# Tuning a nanobody against a bacterial ribosome recycling factor domain

The target is a bacterial protein containing a ribosome recycling factor domain. Its binding site spans several strands, nearby loops and a few helical residues. The binder is a 117-residue nanobody, whose framework supports the variable loops CDR1, CDR2 and CDR3.

Target sequence: MESTIESLKRDLSTIHAGRVSPSMLDNVKVDYYGNPSPINQVANISTPEPQLLAISPWEKKMIKEIERSLQAANLGFSISNDGNIIRAVTPPFTEKRDVKIM

Starting nanobody: QVQLQESGGGLVEAGGSLRLSCLGSGLFSRLFYLGWFRQAPGKEREFVASINVLLDSYNYADSVKGRFTISRDNAKNTVYLQMSSLKPEDTAVYYCAGMDSDNNAVWGQGTQVTVSS

Predicted structure:
């Protein structure tokens, strides 16, 4: 059981090698005109910096609803909203130091 | 300044195919995010498909996966939506959209697609 868990952690650590990915938001749903919609269908998600996801709404009036949905998902991001885009910042992935180099 | 114009809509029988085109004028190459949305009569707008040009990644609504394909022809400043296995539920006005590096979206005027049963 625990060796399987450690293998999964290693795979996730390798895939996410200290850089955020838009796929981290795949399960976030946004209320789009009354319909739960994946966030990547109501906004463009980019990675301008290694620990930063930038979320740019297709429709700017959706920005508060998108922000609300991100906060509710509770994914460990620090969320800020400047009225134009939303910035989601994560701490560095510290378990990467424990990935065996050997 | 970029303008988008859709074309290729029309009447088609269920099970049929149709290709929509979206021609960009002006600085089309500044649009790094391209997409299609639709709005059926009496319903709200919904997402159909998108391309992130910078990441070479594609996204589709669950309702169109496996039936619709979004593509781009850079030489022609055109985005396409190839639709197959069309259903009456696909009847809508289809809108092309693009987003530039300043996070501003540009929308087309729409083209009507009607799928008869």
């Amino acid at each position: 059981m625990e060796s399987t868990i450690e293998s999964l952690k290693r795979d996730l650590s390798t895939i996410h090698a200290g850089r955020v990915s838009p796929s981290m938001l795949d399960n976030v749903k946004v209320d789009y005109y009354g319909n739960p919609s994946p966030i990547n269908q109501v906004a463009n998600i980019s990675t301008p910096e290694p620990q930063l996801l930038a979320i740019s709404p297709w429709e700017k009036k959706m920005i508060k609803e998108i922000e609300r949905s991100l906060q509710a998902a509770n994914l460990g991001f620090s969320i800020s909203n400047d009225g134009n885009i939303i910035r989601a910042v994560t701490p560095p992935f510290t378990e990467k130091r424990d990935v065996k180099i050997m | 300044q970029v303008q988008l114009q859709e074309s290729g809509g029309g009447l088609v029988e269920a099970g049929g195919s149709l290709r929509l085109s979206c021609l960009g004028s002006g600085l089309f190459s500044r649009l790094f995010y391209l997409g299609w949305f639709r709005q059926a009569p009496g319903k709200e707008r919904e997402f159909v498909a998108s391309i992130n040009v910078l990441l070479d990644s594609y996204n589709y609504a669950d309702s169109v996966k496996g039936r619709f394909t979004i593509s781009r022809d850079n030489a022609k400043n055109t985005v396409y939506l190839q639709m197959s296995s069309l259903k009456p539920e696909d009847t809508a006005v289809y809108y092309c959209a693009g987003m530039d590096s300043d996070n501003n979206a540009v929308w087309g005027q729409g083209t009507q697609v009607t799928v008869s049963s």

All structures and binding effects described here are computed, not measured. Numbering is sequential along each chain and follows no antibody convention.

At the start, target W58 lies against binder Y33, F37, A97, M99 and W107. Binder Y33 and N52 hydrogen-bond to target N44, and binder N59 to target N40. Each round mutates the working design, meaning the best design so far.

## Round 1: N103G

With N103G, the predicted affinity of the binder for the target rises. The CDR3 asparagine hydrogen-bonds to target S56 and rests against S56 and I85. Glycine gives up these contacts, and its backbone bonds to target K60 instead, perhaps because the loop can bend more freely. N103G enters the working design.

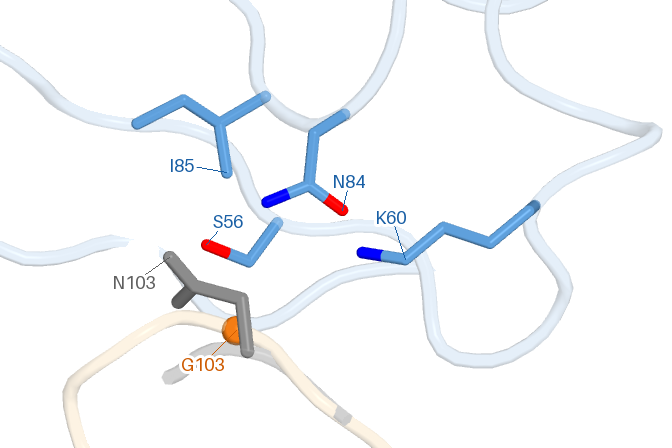
N103G beside target S56, K60, N84 and I85, with the old side chain gray, the new residue orange and target residues blue. Throughout, dashed lines are the polar contacts of just the one model drawn; the text goes by what most predictions agree on, which may be fewer bonds.

## Round 2: Y58I

The Y58I variant is predicted to bind the target worse. Neither residue at this CDR2 position makes lasting contact with the target, so the effect is presumably indirect. Neighboring binder N59 loses its hydrogen bond to the backbone of target N40, though that need not be the cause. The tyrosine stays.

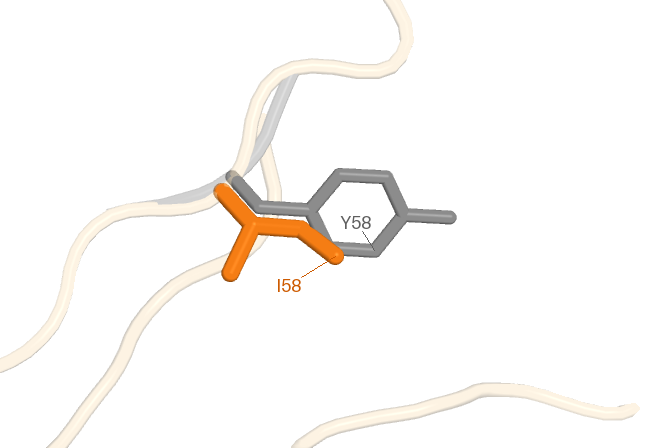
Y58I, with no target residue near enough to be drawn.

## Round 3: G35K, A97F and D102Q

The modelled grip of the G35K/A97F/D102Q variant loosens sharply, and no reliable bound arrangement emerges. In the working design, binder G35 grazes target W58, binder A97 packs against it, and the backbone of binder D102 bonds to target N84. Larger side chains may crowd the tryptophan, but the mutations cannot be judged separately. None is kept.

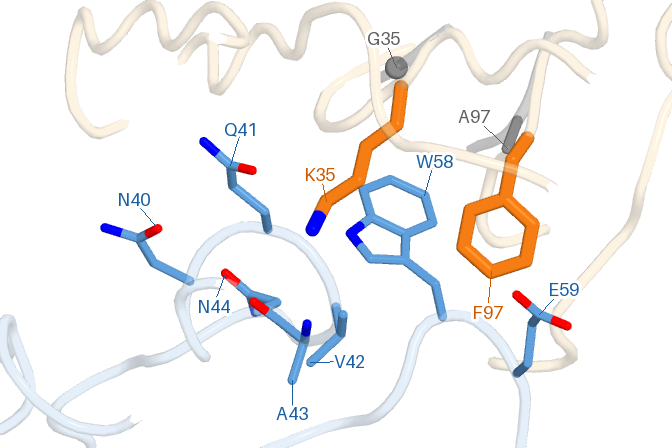
G35K and A97F laid onto the working design's pose, near target N40 to N44, W58 and E59.

## Round 4: L34F

L34F within CDR1 favors predicted binding to the target. Both leucine and phenylalanine only brush target W58, so direct contact does not explain the gain. The backbone of target N40 switches its hydrogen bond from binder N59 to binder Y33, which suggests a small shift in how the loops sit. L34F is carried forward.

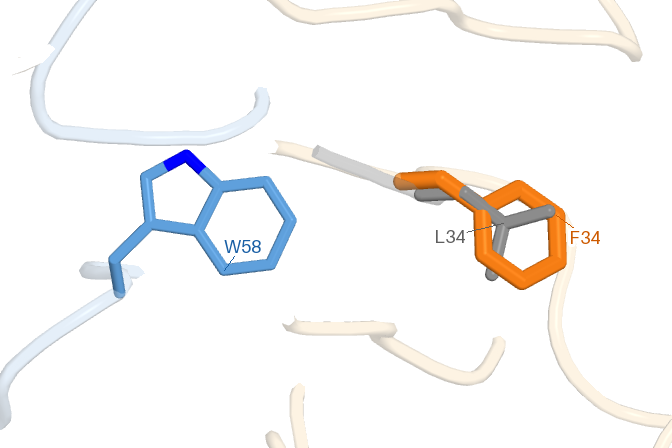
L34F beside target W58.

## Round 5: G35S, L55I and A97Y

With G35S, L55I and A97Y, predicted affinity falls steeply, and the binder cannot be placed with confidence. Binder L55 originally makes only glancing contact with target I45, while G35 and A97 adjoin target W58. Crowding there is plausible, although no single mutation can be blamed. The working design is unchanged.

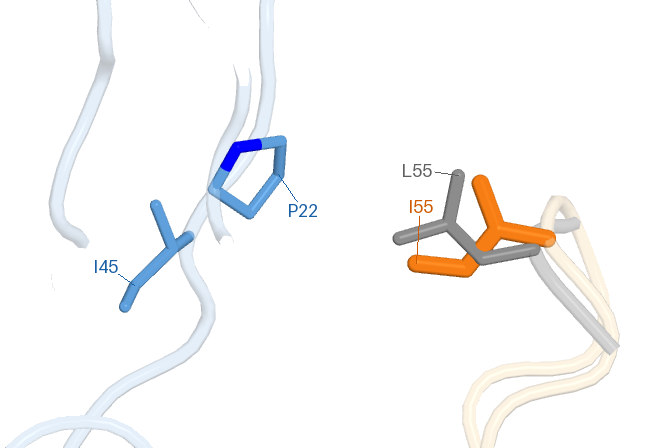
L55I laid onto the working design's pose, near target P22 and I45.

## Round 6: N59S

For the N59S variant, the prediction is weaker binding. The CDR2 asparagine hydrogen-bonds to target N40 and Q41, whereas serine scarcely reaches Q41. Serine is also polar, but it is probably too short to serve the same partners. Asparagine is retained.

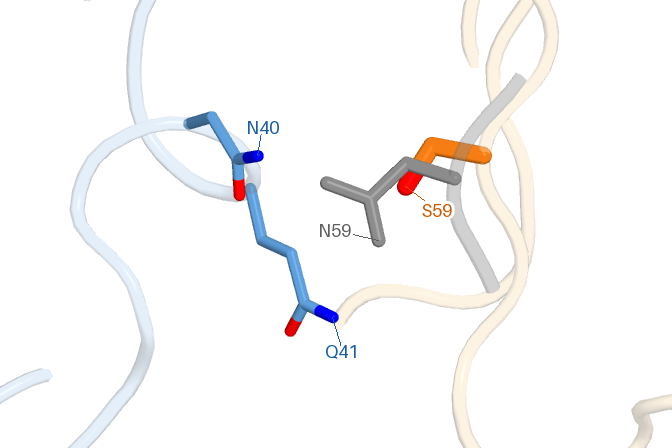
N59S beside target N40 and Q41.

## Round 7: G103L

The computed grip of the G103L variant loosens greatly. Leucine lies against target S56 and I85, but the backbone bond to target K60 disappears. The backbone of target N40 also trades binder Y33 for N59. Since asparagine and leucine both cover this patch and both trail glycine, backbone geometry seems to matter more here than added packing. Glycine stays.

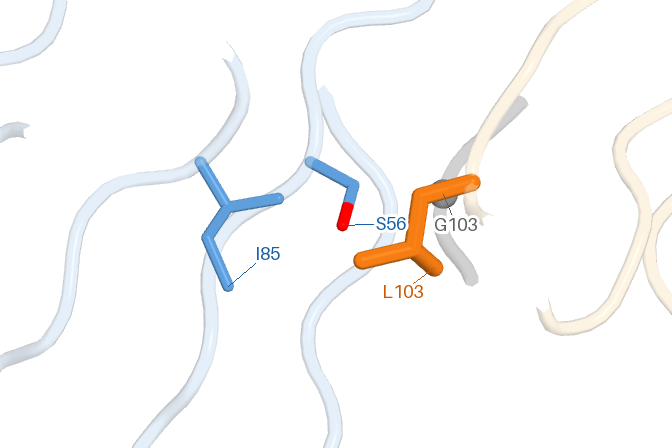
G103L beside target S56 and I85.

## Round 8: Y33E

Y33E within the binder's CDR1 has a roughly neutral influence on predicted binding. Glutamate packs against target N44 and W58 as tyrosine does, and it hydrogen-bonds to N44 in place of the target N40 backbone. The aromatic ring therefore appears dispensable. With no clear gain, the mutation is not adopted.

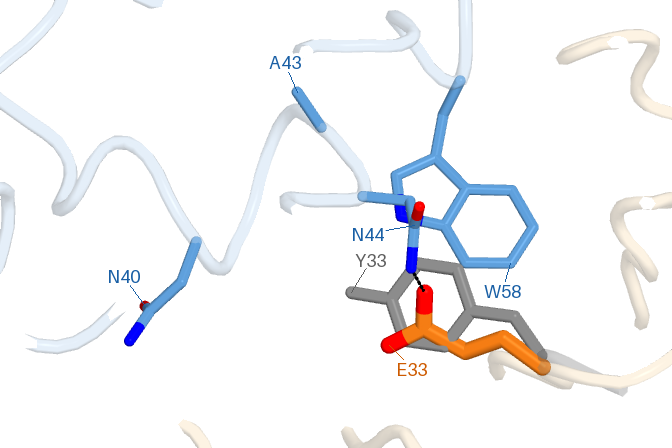
Y33E among target N40, A43, N44 and W58.

## Round 9: A105D

With A105D, expected affinity drops markedly, and the complex has no dependable model. The CDR3 alanine lightly touches target W58. Aspartate may place a charge where it is poorly hydrated beside the ring, or it may disturb the loop. Alanine remains.

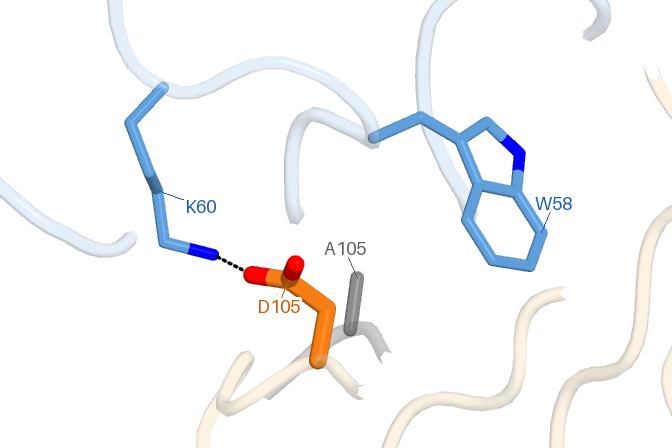
A105D near target W58 and K60.

## Round 10: G35P, L55E and M99F

The G35P/L55E/M99F variant is predicted to bind far worse, and its position on the target is uncertain. Binder M99 normally fits against target N44, S56 and W58, while binder G35 and L55 skim target W58 and I45, respectively. Proline could strain the backbone, glutamate adds a charge, and a rigid ring may fit less well than methionine. These possibilities cannot be separated, and all three mutations are dropped.

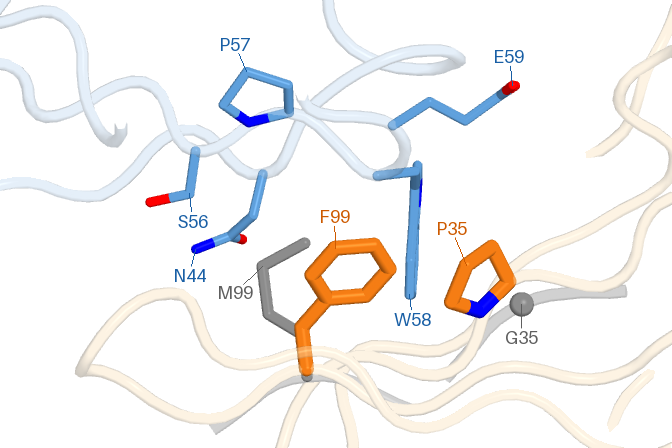
M99F and G35P laid onto the working design's pose, near target N44 and S56 to E59.

## Round 11: N52G

The predicted grip of the N52G variant loosens. Removing this CDR2 side chain removes its hydrogen bond to target N44. Binder N59 also loses its bond to target Q41 and replaces binder Y33 at the target N40 backbone. The asparagine may thus help organize a wider polar network, and it stays.

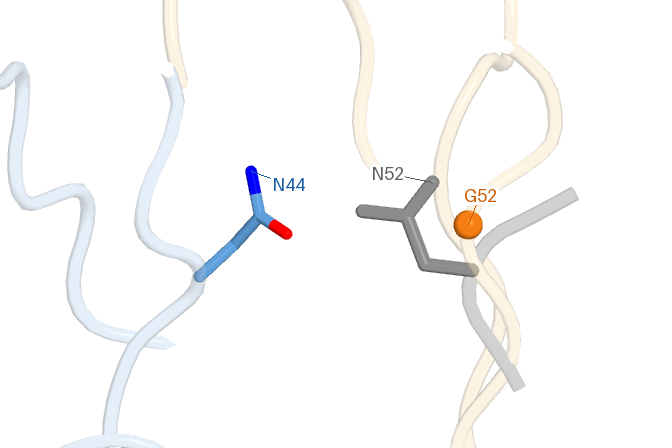
N52G beside target N44.

## Round 12: F34Y

F34Y within CDR1 has little influence on modelled binding. Either ring makes only marginal contact with target W58, and the added hydroxyl finds no hydrogen-bond partner on the target. The working design keeps phenylalanine.

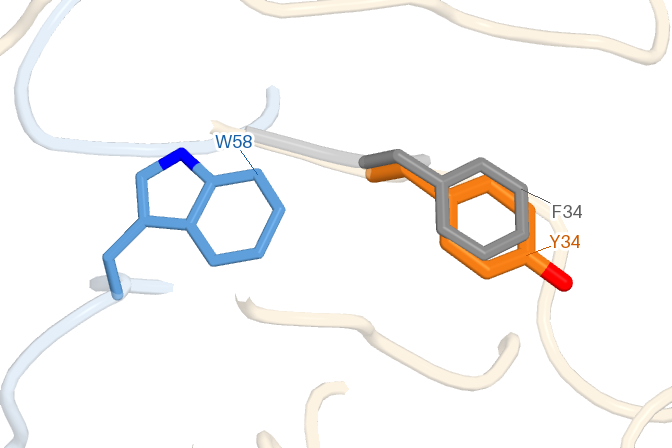
F34Y beside target W58.

## Round 13: G35Y, A97G and N104V

With G35Y, A97G and N104V, computed affinity falls a long way, leaving no trustworthy bound structure. Beside target W58, the mutations add bulk at binder position 35 and remove the packing methyl group of A97. Binder N104 has only a faint contact with target N84 to lose. A reshaped space around the tryptophan could explain the result, but no mutation is isolated and none is kept.

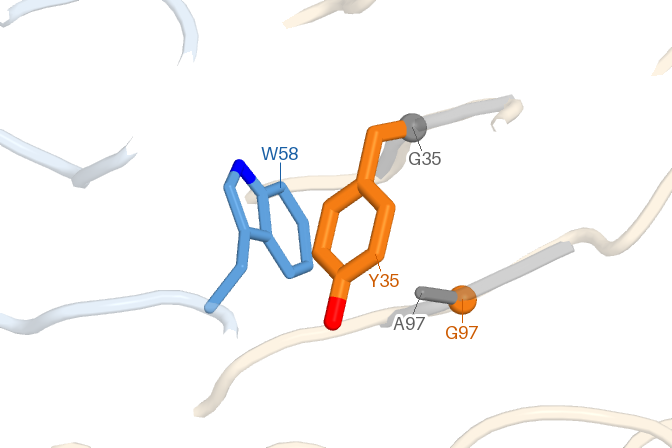
G35Y and A97G laid onto the working design's pose, beside target W58.

## Round 14: Y33F, N52T and D102F

The Y33F/N52T/D102F variant is expected to bind worse. Binder F33 still packs against target N44 and W58, but it lacks a hydroxyl, and the bond to the target N40 backbone passes to binder N59. Binder T52 fails to hydrogen-bond to target N44, while position 102 remains at the fringe of target N84 and I85. The lost N44 bond echoes round 11, although the other mutations may contribute. The set is discarded.

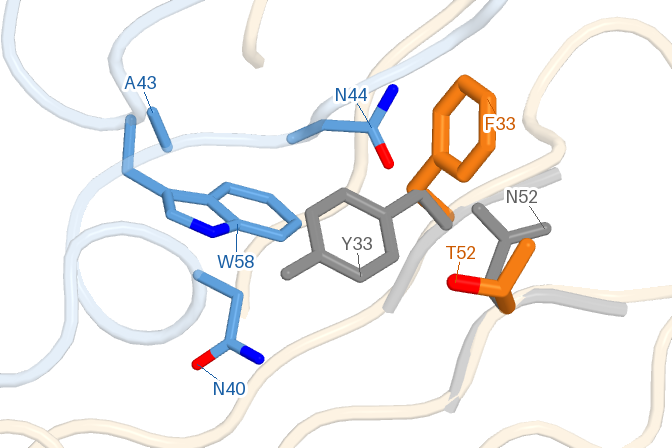
Y33F and N52T among target N40, A43, N44 and W58.

## Round 15: G35K

The modelled grip of the G35K variant loosens drastically, with no convincing placement on the target. This mutation is thus sufficient for a large loss without its companions from round 3. Glycine just touches target W58, and a long, charged lysine probably cannot fit in the same space. Glycine is retained.

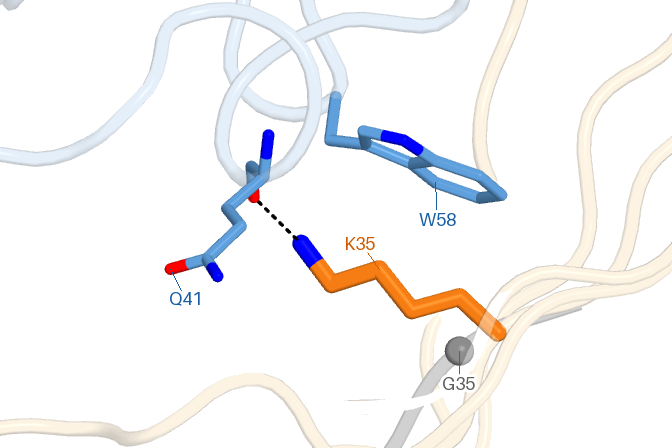
G35K near target Q41 and W58.

## Round 16: Y33A

Y33A within the binder's CDR1 favors predicted binding. Alanine forfeits the hydrogen bond to the target N40 backbone yet still packs against target N44 and W58. As glutamate merely matches tyrosine, the benefit may come from small size, which could let the surfaces settle together. Y33A joins the working design.

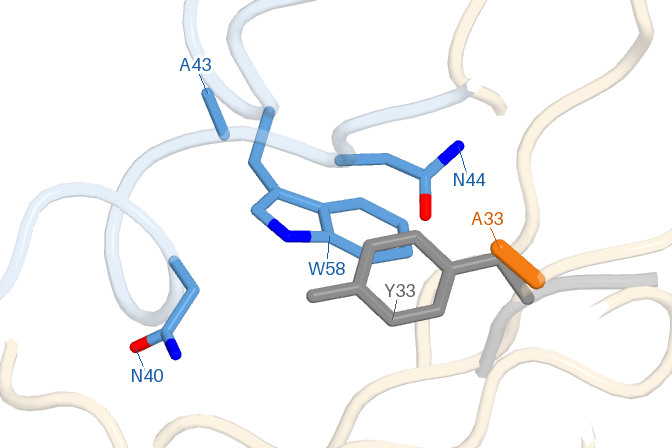
Y33A among target N40, A43, N44 and W58.

## Round 17: V53T, S57I and S101R

With V53T, S57I and S101R, predicted affinity rises. None of the replaced residues contacts the target consistently, and neither does the new T53. Binder I57, however, packs against target P22, while binder R101 grazes target I85. Binder L55 now also meets P22, and binder N52 gains hydrogen bonds to target S46 and the I45 backbone.

Isoleucine suits the nonpolar proline ring and may draw CDR2 closer, but the gain belongs to the mutations as a group. All three are kept.

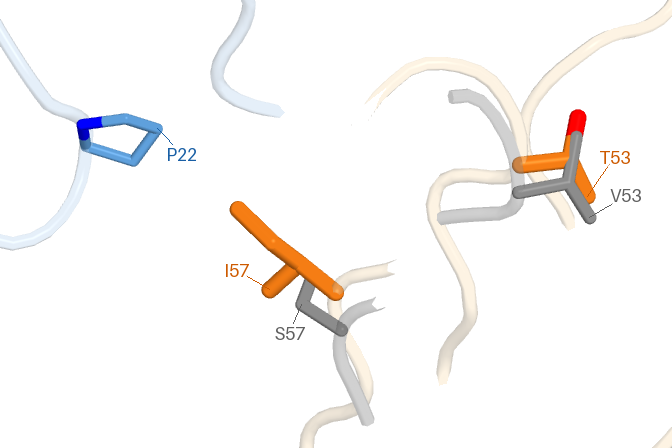
S57I and V53T with target P22.

## The final design: Y33A, L34F, V53T, S57I, S101R and N103G

The design from round 17 is the best overall. It is predicted to bind far better than the starting nanobody, and its interface is modelled with confidence.

Final sequence: QVQLQESGGGLVEAGGSLRLSCLGSGLFSRLFAFGWFRQAPGKEREFVASINTLLDIYNYADSVKGRFTISRDNAKNTVYLQMSSLKPEDTAVYYCAGMDRDGNAVWGQGTQVTVSS

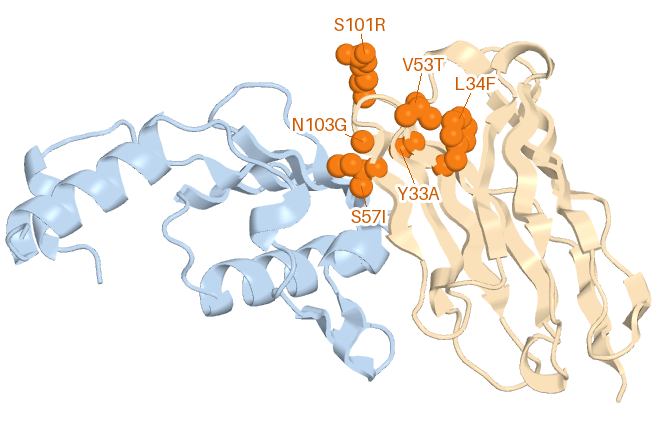
The final complex, with the target pale blue, the binder pale orange and side chains that differ from the start as orange spheres.

## What the target wants from a binder

The predictions favor a largely nonpolar seat for target W58, built from binder A33, F37, A97, M99 and W107, with glycine at position 35. Alanine is the best residue tried at 33, and an aromatic ring at 34 seems to help indirectly.

They also favor asparagines in CDR2: binder N52 bonds to target N44, S46 and the I45 backbone, and binder N59 to target N40. In the best model, aliphatic binder L55 and I57 cover target P22, framework E44 and R45 rest against target Y33, and framework F47 meets target Q41. In CDR3, glycine is preferred at 103, while N104 and the D102 backbone bond to target N84.

On the binder, the predictions argue against lysine at 35, aspartate at 105, leucine at 103, isoleucine at 58 and shorter side chains at 52 or 59. Every variant that replaces G35 fares far worse, although only lysine is tested alone. Overall, they favor leaving room for target W58 while preserving the asparagine hydrogen bonds nearby.